The target is a bacterial YbjN domain-containing protein, possibly a single domain of a longer chain, and the binder is a 66-residue minibinder.

Target sequence: MKIGHLVQIAADLEEAGLIWQPEIGDEVSEKSQPVRVSILVDPQGMTPSELRTTFLWLPTVEQLINQLEARQAILFHAGLELSEKEYCYRTVIRASVGEFEASAQTLRCALALSMRDFLLAKNYAVN

Starting binder: SQYEHAKRQLNLVLKNLRKFLKQGDSKRFLIQVRAFHKILDLNPSDYEDEKREFSKLVSKYEKKVQ

Predicted complex (target, then binder):
Amino acid sequence: MKIGHLVQIAADLEEAGLIWQPEIGDEVSEKSQPVRVSILVDPQGMTPSELRTTFLWLPTVEQLINQLEARQAILFHAGLELSEKEYCYRTVIRASVGEFEASAQTLRCALALSMRDFLLAKNYAVN
Amino acid sequence: SQYEHAKRQLNLVLKNLRKFLKQGDSKRFLIQVRAFHKILDLNPSDYEDEKREFSKLVSKYEKKVQ
Repeated sequence: MKIGHLVQIAADLEEAGLIWQPEIGDEVSEKSQPVRVSILVDPQGMTPSELRTTFLWLPTVEQLINQLEARQAILFHAGLELSEKEYCYRTVIRASVGEFEASAQTLRCALALSMRDFLLAKNYAVN
Repeated sequence: SQYEHAKRQLNLVLKNLRKFLKQGDSKRFLIQVRAFHKILDLNPSDYEDEKREFSKLVSKYEKKVQ
């Protein structure tokens, strides 16, 4: 359940314009078999474009933070919080286009959700 | 299955480790060491033979760079 949620959020990130720069060791999901999560070990001569067509990048927390920094956005808050008698992670991204808050059962998912909303808002602002 | 897929990935990493050790390519060797650990983290099943071979290759590497 957790990994399926992350895979869906990662698909949303790709659609929102997150561009994967492939590196060996990256966590990926096969687009032909989305429930299959693996590690990129050997690109076998595929170009970055071919890798993006074949695999969905599952970014780590660190990779997401690097993406925020590249876009001059700030991870303003990240923490484990008690909400309505349940523990969850909450993240807040601050950028010129606004603030983007999300909560999830893992820090990775919460941050990815905030990132998705940030990217969508940024796309709209350019228009 | 996920078990068999991970086993194939571990063996591909072992092949790459042997290759880069022979070539003296420390940078690519260490990248594959990290990939091996990441695969194990995603797949907490029993991969005794692969782990044993991995340990041998890491030991050879450590001796070579000393």

The site consists of strand residues G25, E27, E30, V37, S38 and I39 and loop residues I24, R36, V41 and D42 of the target. The binder meets it with two helices. Every structure and binding change described here is a computed prediction, not an observation. Each step makes replacements in the running best, initially the starting binder, and is compared with it.

Step 1. Is the target predicted to be bound less tightly after Q9M?

Result: Yes, far less tightly. Binder Q9, in helix 1, hydrogen-bonds to the backbone of target I39. Methionine is similar in length but lacks the amide for that bond, which may be why the variant has no reliable placement on the target.

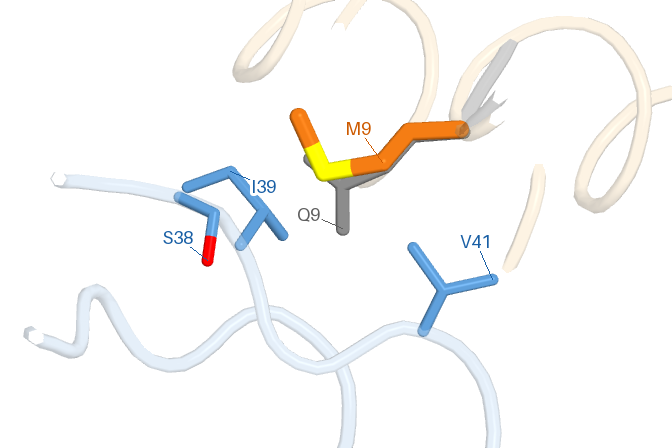
Q9M laid onto the earlier pose near target S38, I39 and V41, with the old side chain gray, the new one orange and target residues blue. Only one of the repeated predictions is pictured each time, with dashes for its possible hydrogen bonds; a bond that most other predictions lack is treated as absent in the text.

Step 2. Does the A35L variant gain or lose predicted affinity?

Result: Neither; it stays about the same, and A35L is not kept. In helix 2, binder A35 only grazes target I39, whereas leucine packs against target I24. However, binder I31 loses its packing on I24, and binder Q32 its hydrogen bond to the target V41 backbone. Gain and loss seem to cancel.

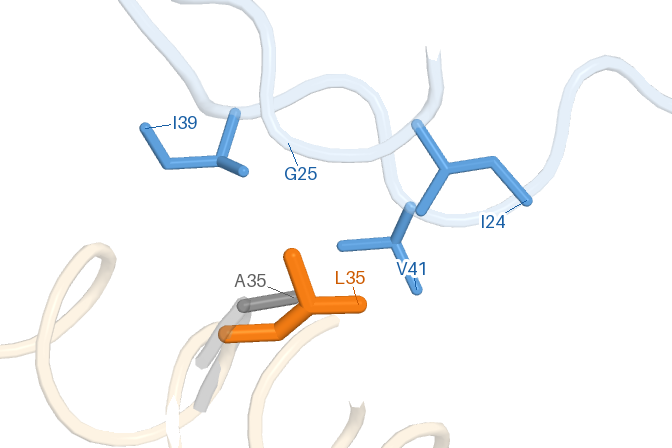
A35L with target I24, G25, I39 and V41.

Step 3. Suppose you are considering ordering Q2W. Is it expected to bind better or worse than the running best?

Result: Much worse. Binder Q2, at the start of helix 1, hydrogen-bonds to the backbone of target V37. With tryptophan, the binding arrangement becomes uncertain. The bulky ring probably cannot stand in for the flexible amide.

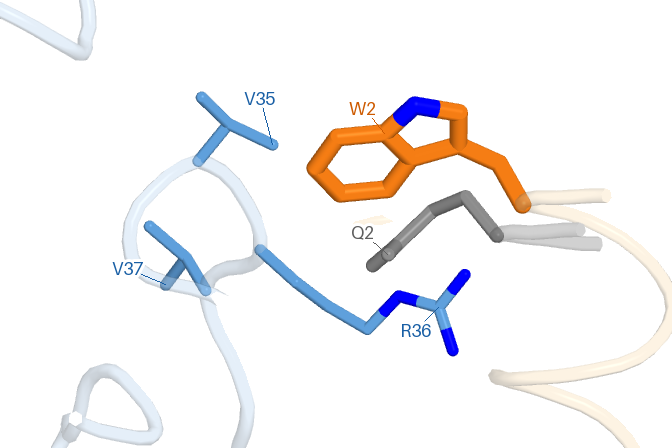
Q2W with target V35, R36 and V37.

Step 4. Does Q9V loosen the modelled hold on the target?

Result: Yes, greatly, and no dependable pose emerges. Valine is short and nonpolar, so it cannot supply binder Q9's hydrogen bond to the target I39 backbone. Nonpolar side chains of different lengths give the same outcome here, suggesting that the polar tip matters.

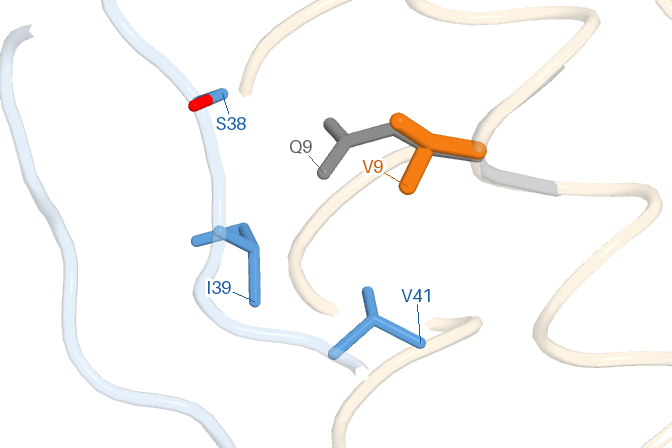
Q9V laid onto the earlier pose near target S38, I39 and V41.

Step 5. Do L12P, N16D and K38R together raise or lower predicted affinity?

Result: They lower it sharply, leaving the binder's position unresolved. In helix 1, L12 packs on target V41, and N16 brushes target V41 and D42. In helix 2, K38 hydrogen-bonds to the target G25 backbone and rests against G25 and target I39. Proline could disrupt the helix and aspartate could repel D42, but no single replacement can be blamed.

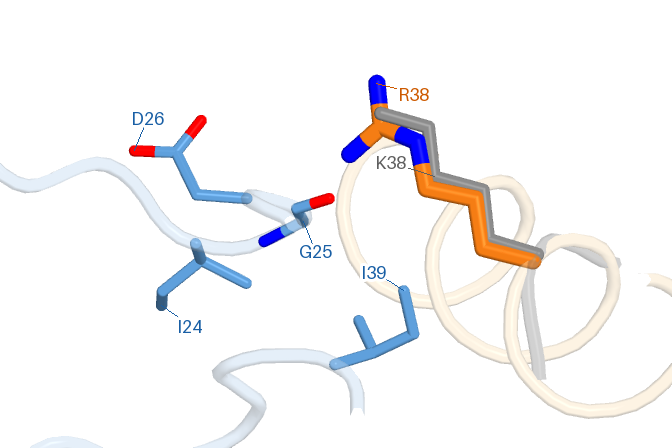
K38R laid onto the earlier pose near target I24, G25, D26 and I39.

Step 6. Should a variant with Q2W, A35L and K38M be expected to bind better or worse than the running best?

Result: Far worse, with no trustworthy pose. Q2W alone already causes a large predicted loss, while A35L alone is neutral. Methionine lacks the amino group that binder K38 offers the target G25 backbone, but any cost of that is masked here.

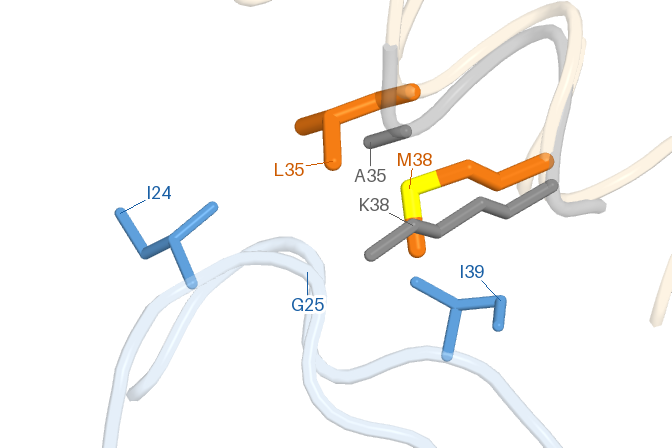
K38M and A35L with target I24, G25 and I39.

Step 7. Is the target predicted to be held less tightly after Q2M?

Result: Yes, less tightly, and the pose is again uncertain. The drop is smaller than with tryptophan. Methionine roughly preserves the shape of binder Q2 but not its bond to the target V37 backbone, so both size and hydrogen bonding may count here.

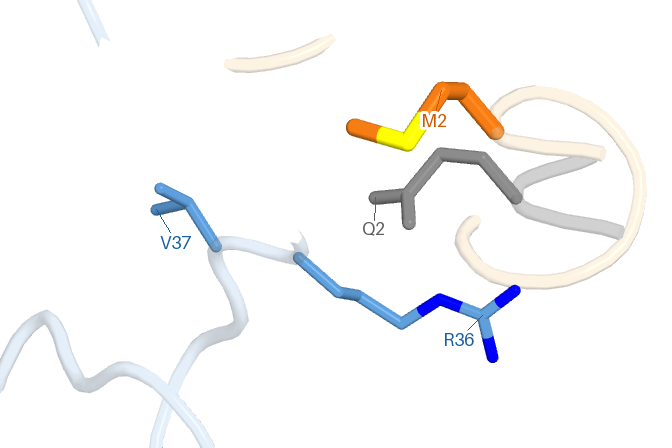
Q2M with target R36 and V37.

Step 8. Does A35V gain or lose computed affinity?

Result: It gains, and becomes the running best. Where alanine only skims target I39, valine lightly touches target I24, G25, I39 and V41. It plausibly fills a little of this mostly nonpolar space without disturbing its neighbors as the larger leucine does.

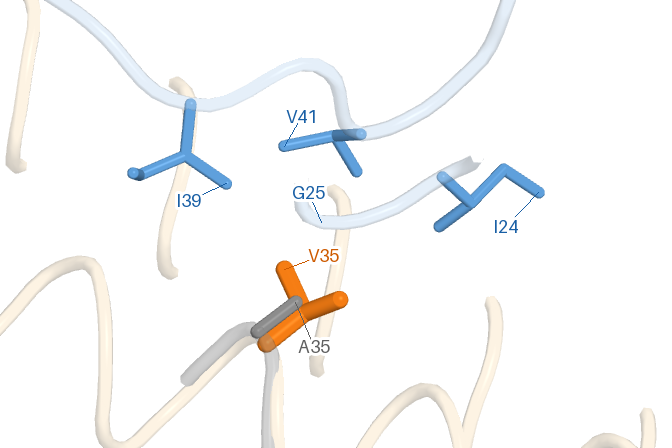
A35V with target I24, G25, I39 and V41.

Step 9. You could order a variant carrying L12Q, N16I and K38F. Is its predicted binding better or worse than that of the running best?

Result: Much worse, and the model cannot place it with confidence. Binder position 12 turns polar against nonpolar target V41, position 16 turns nonpolar beside it, and position 38 loses the group that bonds to the target G25 backbone. These effects cannot be separated.

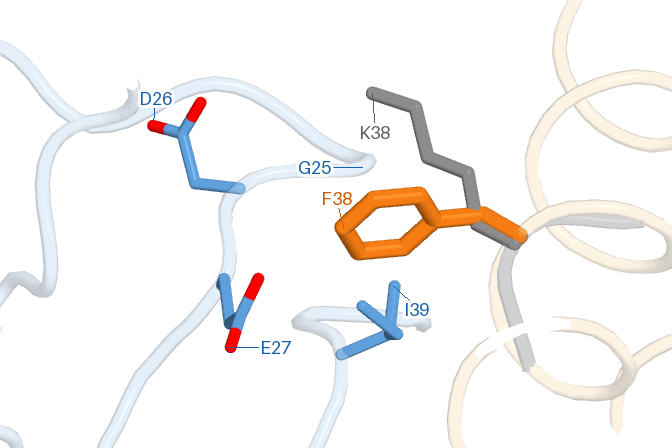
K38F laid onto the earlier pose near target G25, D26, E27 and I39.

Step 10. Do S1G, Q2M and K38E together weaken modelled binding?

Result: Yes, severely, and no clear pose remains. Binder S1, at the chain's tip, only brushes target R36, and Q2M is already unfavorable alone. K38E replaces a hydrogen-bond donor with a negative charge near an acidic stretch of the target. That could deepen the loss, though it is not tested separately.

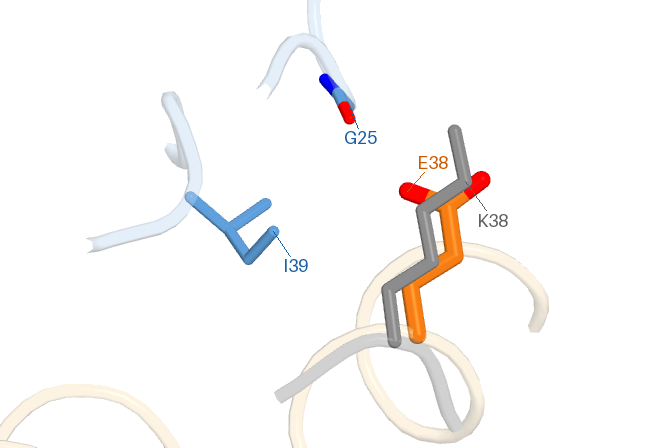
K38E with target G25 and I39.

Step 11. Does N16H gain or lose predicted affinity?

Result: Neither; affinity is essentially unchanged, and the running best keeps asparagine. Binder N16 makes glancing contact with target V41, while histidine lies against target D42. That packing alone apparently adds little.

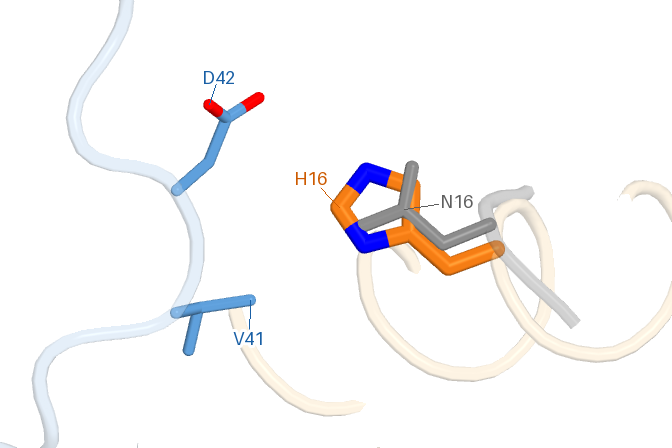
N16H with target V41 and D42.

Step 12. Would R8M, V13A and N16H together be expected to bind better or worse than the running best?

Result: Better, and all three helix 1 replacements are carried forward. Binder R8 sits near the like-charged target R36, whereas methionine is neutral and makes no lasting target contact. Binder V13 packs on target V41, which alanine only grazes. Binder H16 now hydrogen-bonds to target D42. Relief of repulsion and the new bond may both help. Since N16H alone is neutral, the gain seems to need at least one of the other replacements.

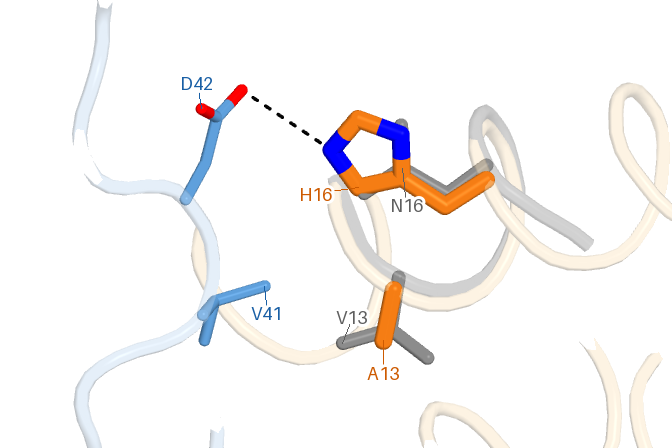
N16H and V13A with target V41 and D42.

Step 13. Is the target predicted to be bound less tightly after A13L?

Result: Yes, much less tightly. Binder A13 sits just within reach of target V41, and with leucine the complex has no convincing arrangement. Alanine and the original valine are both accommodated, so leucine may simply be too large for the gap.

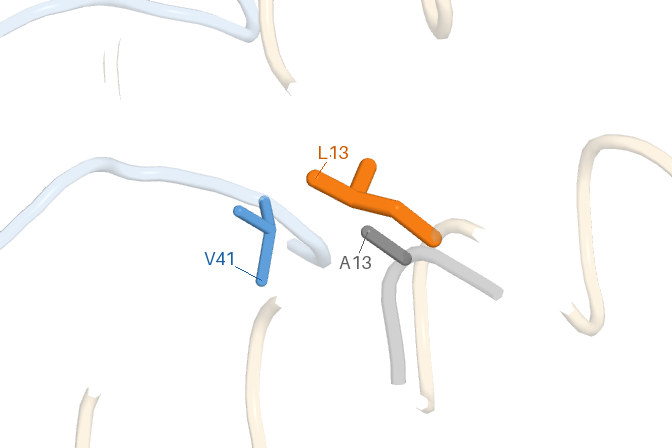
A13L with target V41.

Step 14. Does Q9E gain or lose modelled affinity?

Result: It loses a great deal. Binder Q9 bonds to the target I39 backbone and by now also packs on target V41. Glutamate retains both contacts and adds packing and a hydrogen bond with target S38, so the contacts do not explain the loss. One possibility is the cost of partly burying a negative charge.

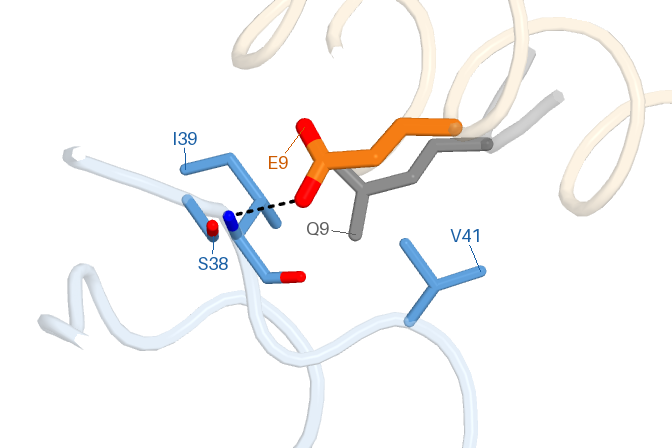
Q9E with target S38, I39 and V41.

Step 15. If you order Q32Y, should you expect better or worse binding than from the running best?

Result: Better binding is predicted, and this becomes the running best. Binder Q32, in helix 2, hydrogen-bonds to the target V41 backbone. Tyrosine also makes such a bond and packs against target I24 and V41. Its ring and hydroxyl appear well suited to a spot where nonpolar side chains flank an accessible backbone.

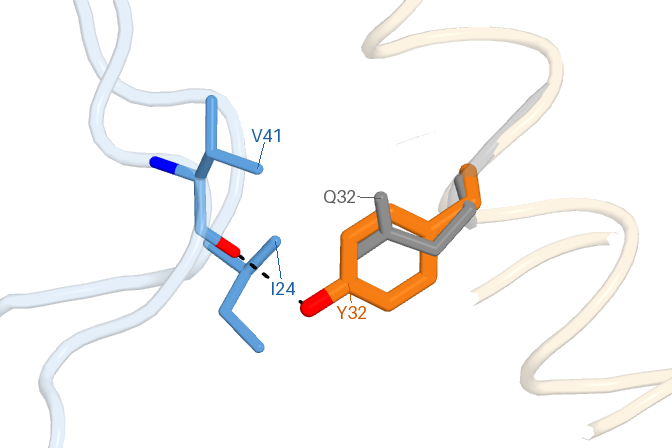
Q32Y with target I24 and V41.

Step 16. Does I31F loosen the predicted hold on the target?

Result: Yes, considerably. Phenylalanine packs on target I24, as binder I31 does in helix 2. Yet binder H16 loses its bond to target D42, and binder Y32 loses both its bond and its packing with target V41. The larger ring probably shifts the binder out of its close fit.

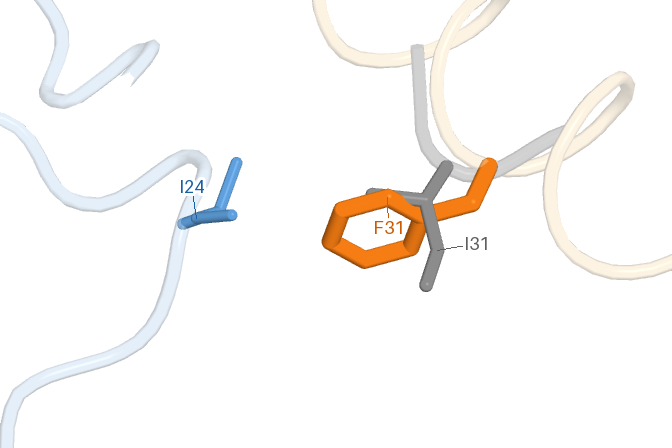
I31F with target I24.

The overall best design comes from step 15 and carries R8M, V13A, N16H, Q32Y and A35V. It is predicted to bind far better than the starting binder, with a confidently modelled interface.

Final binder: SQYEHAKMQLNLALKHLRKFLKQGDSKRFLIYVRVFHKILDLNPSDYEDEKREFSKLVSKYEKKVQ

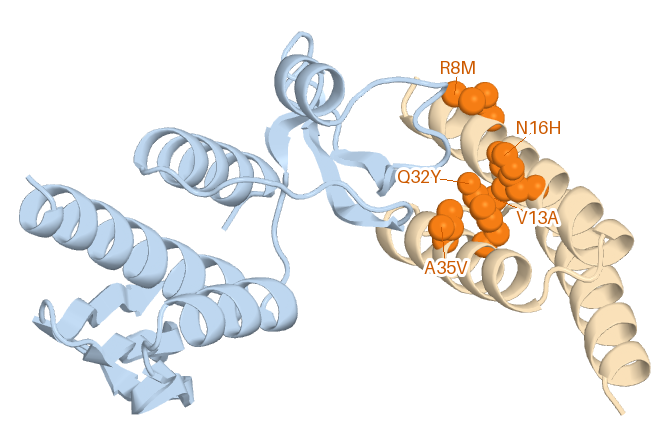
The final complex, with the target pale blue, the binder pale orange and the side chains that differ from the start as orange spheres.

For this target, the predictions favor nonpolar packing around its I24, I39 and V41, combined with hydrogen bonds to its backbone. On binder helix 1, they favor a neutral amide at Q9 for the target I39 backbone and leucine at 12 against target V41. They also favor methionine at 8, alanine at 13 and histidine at 16 as a set, with the histidine bonding to target D42. Binder H5 rests on target R36. Glutamine is the best side chain tried at position 2, although its bond is not among the final contacts.

On helix 2, the predictions favor isoleucine at 31 against target I24, tyrosine at 32 for both packing and bonding to target V41, and a compact valine at 35, which ends up packed on V41. Binder K38 bonds to the target G25 backbone and is prudent to keep, though it is never replaced alone. Binder I39 and L42, never varied, provide nonpolar cover for target I39, with L42 extending to target V37 and S38.

The predictions argue against nonpolar replacements at binder positions 2 and 9, a negative charge at 9, and extra bulk such as leucine at 13 or phenylalanine at 31. Added contacts tend to pay off here only when the neighboring ones survive, and even then they are no guarantee.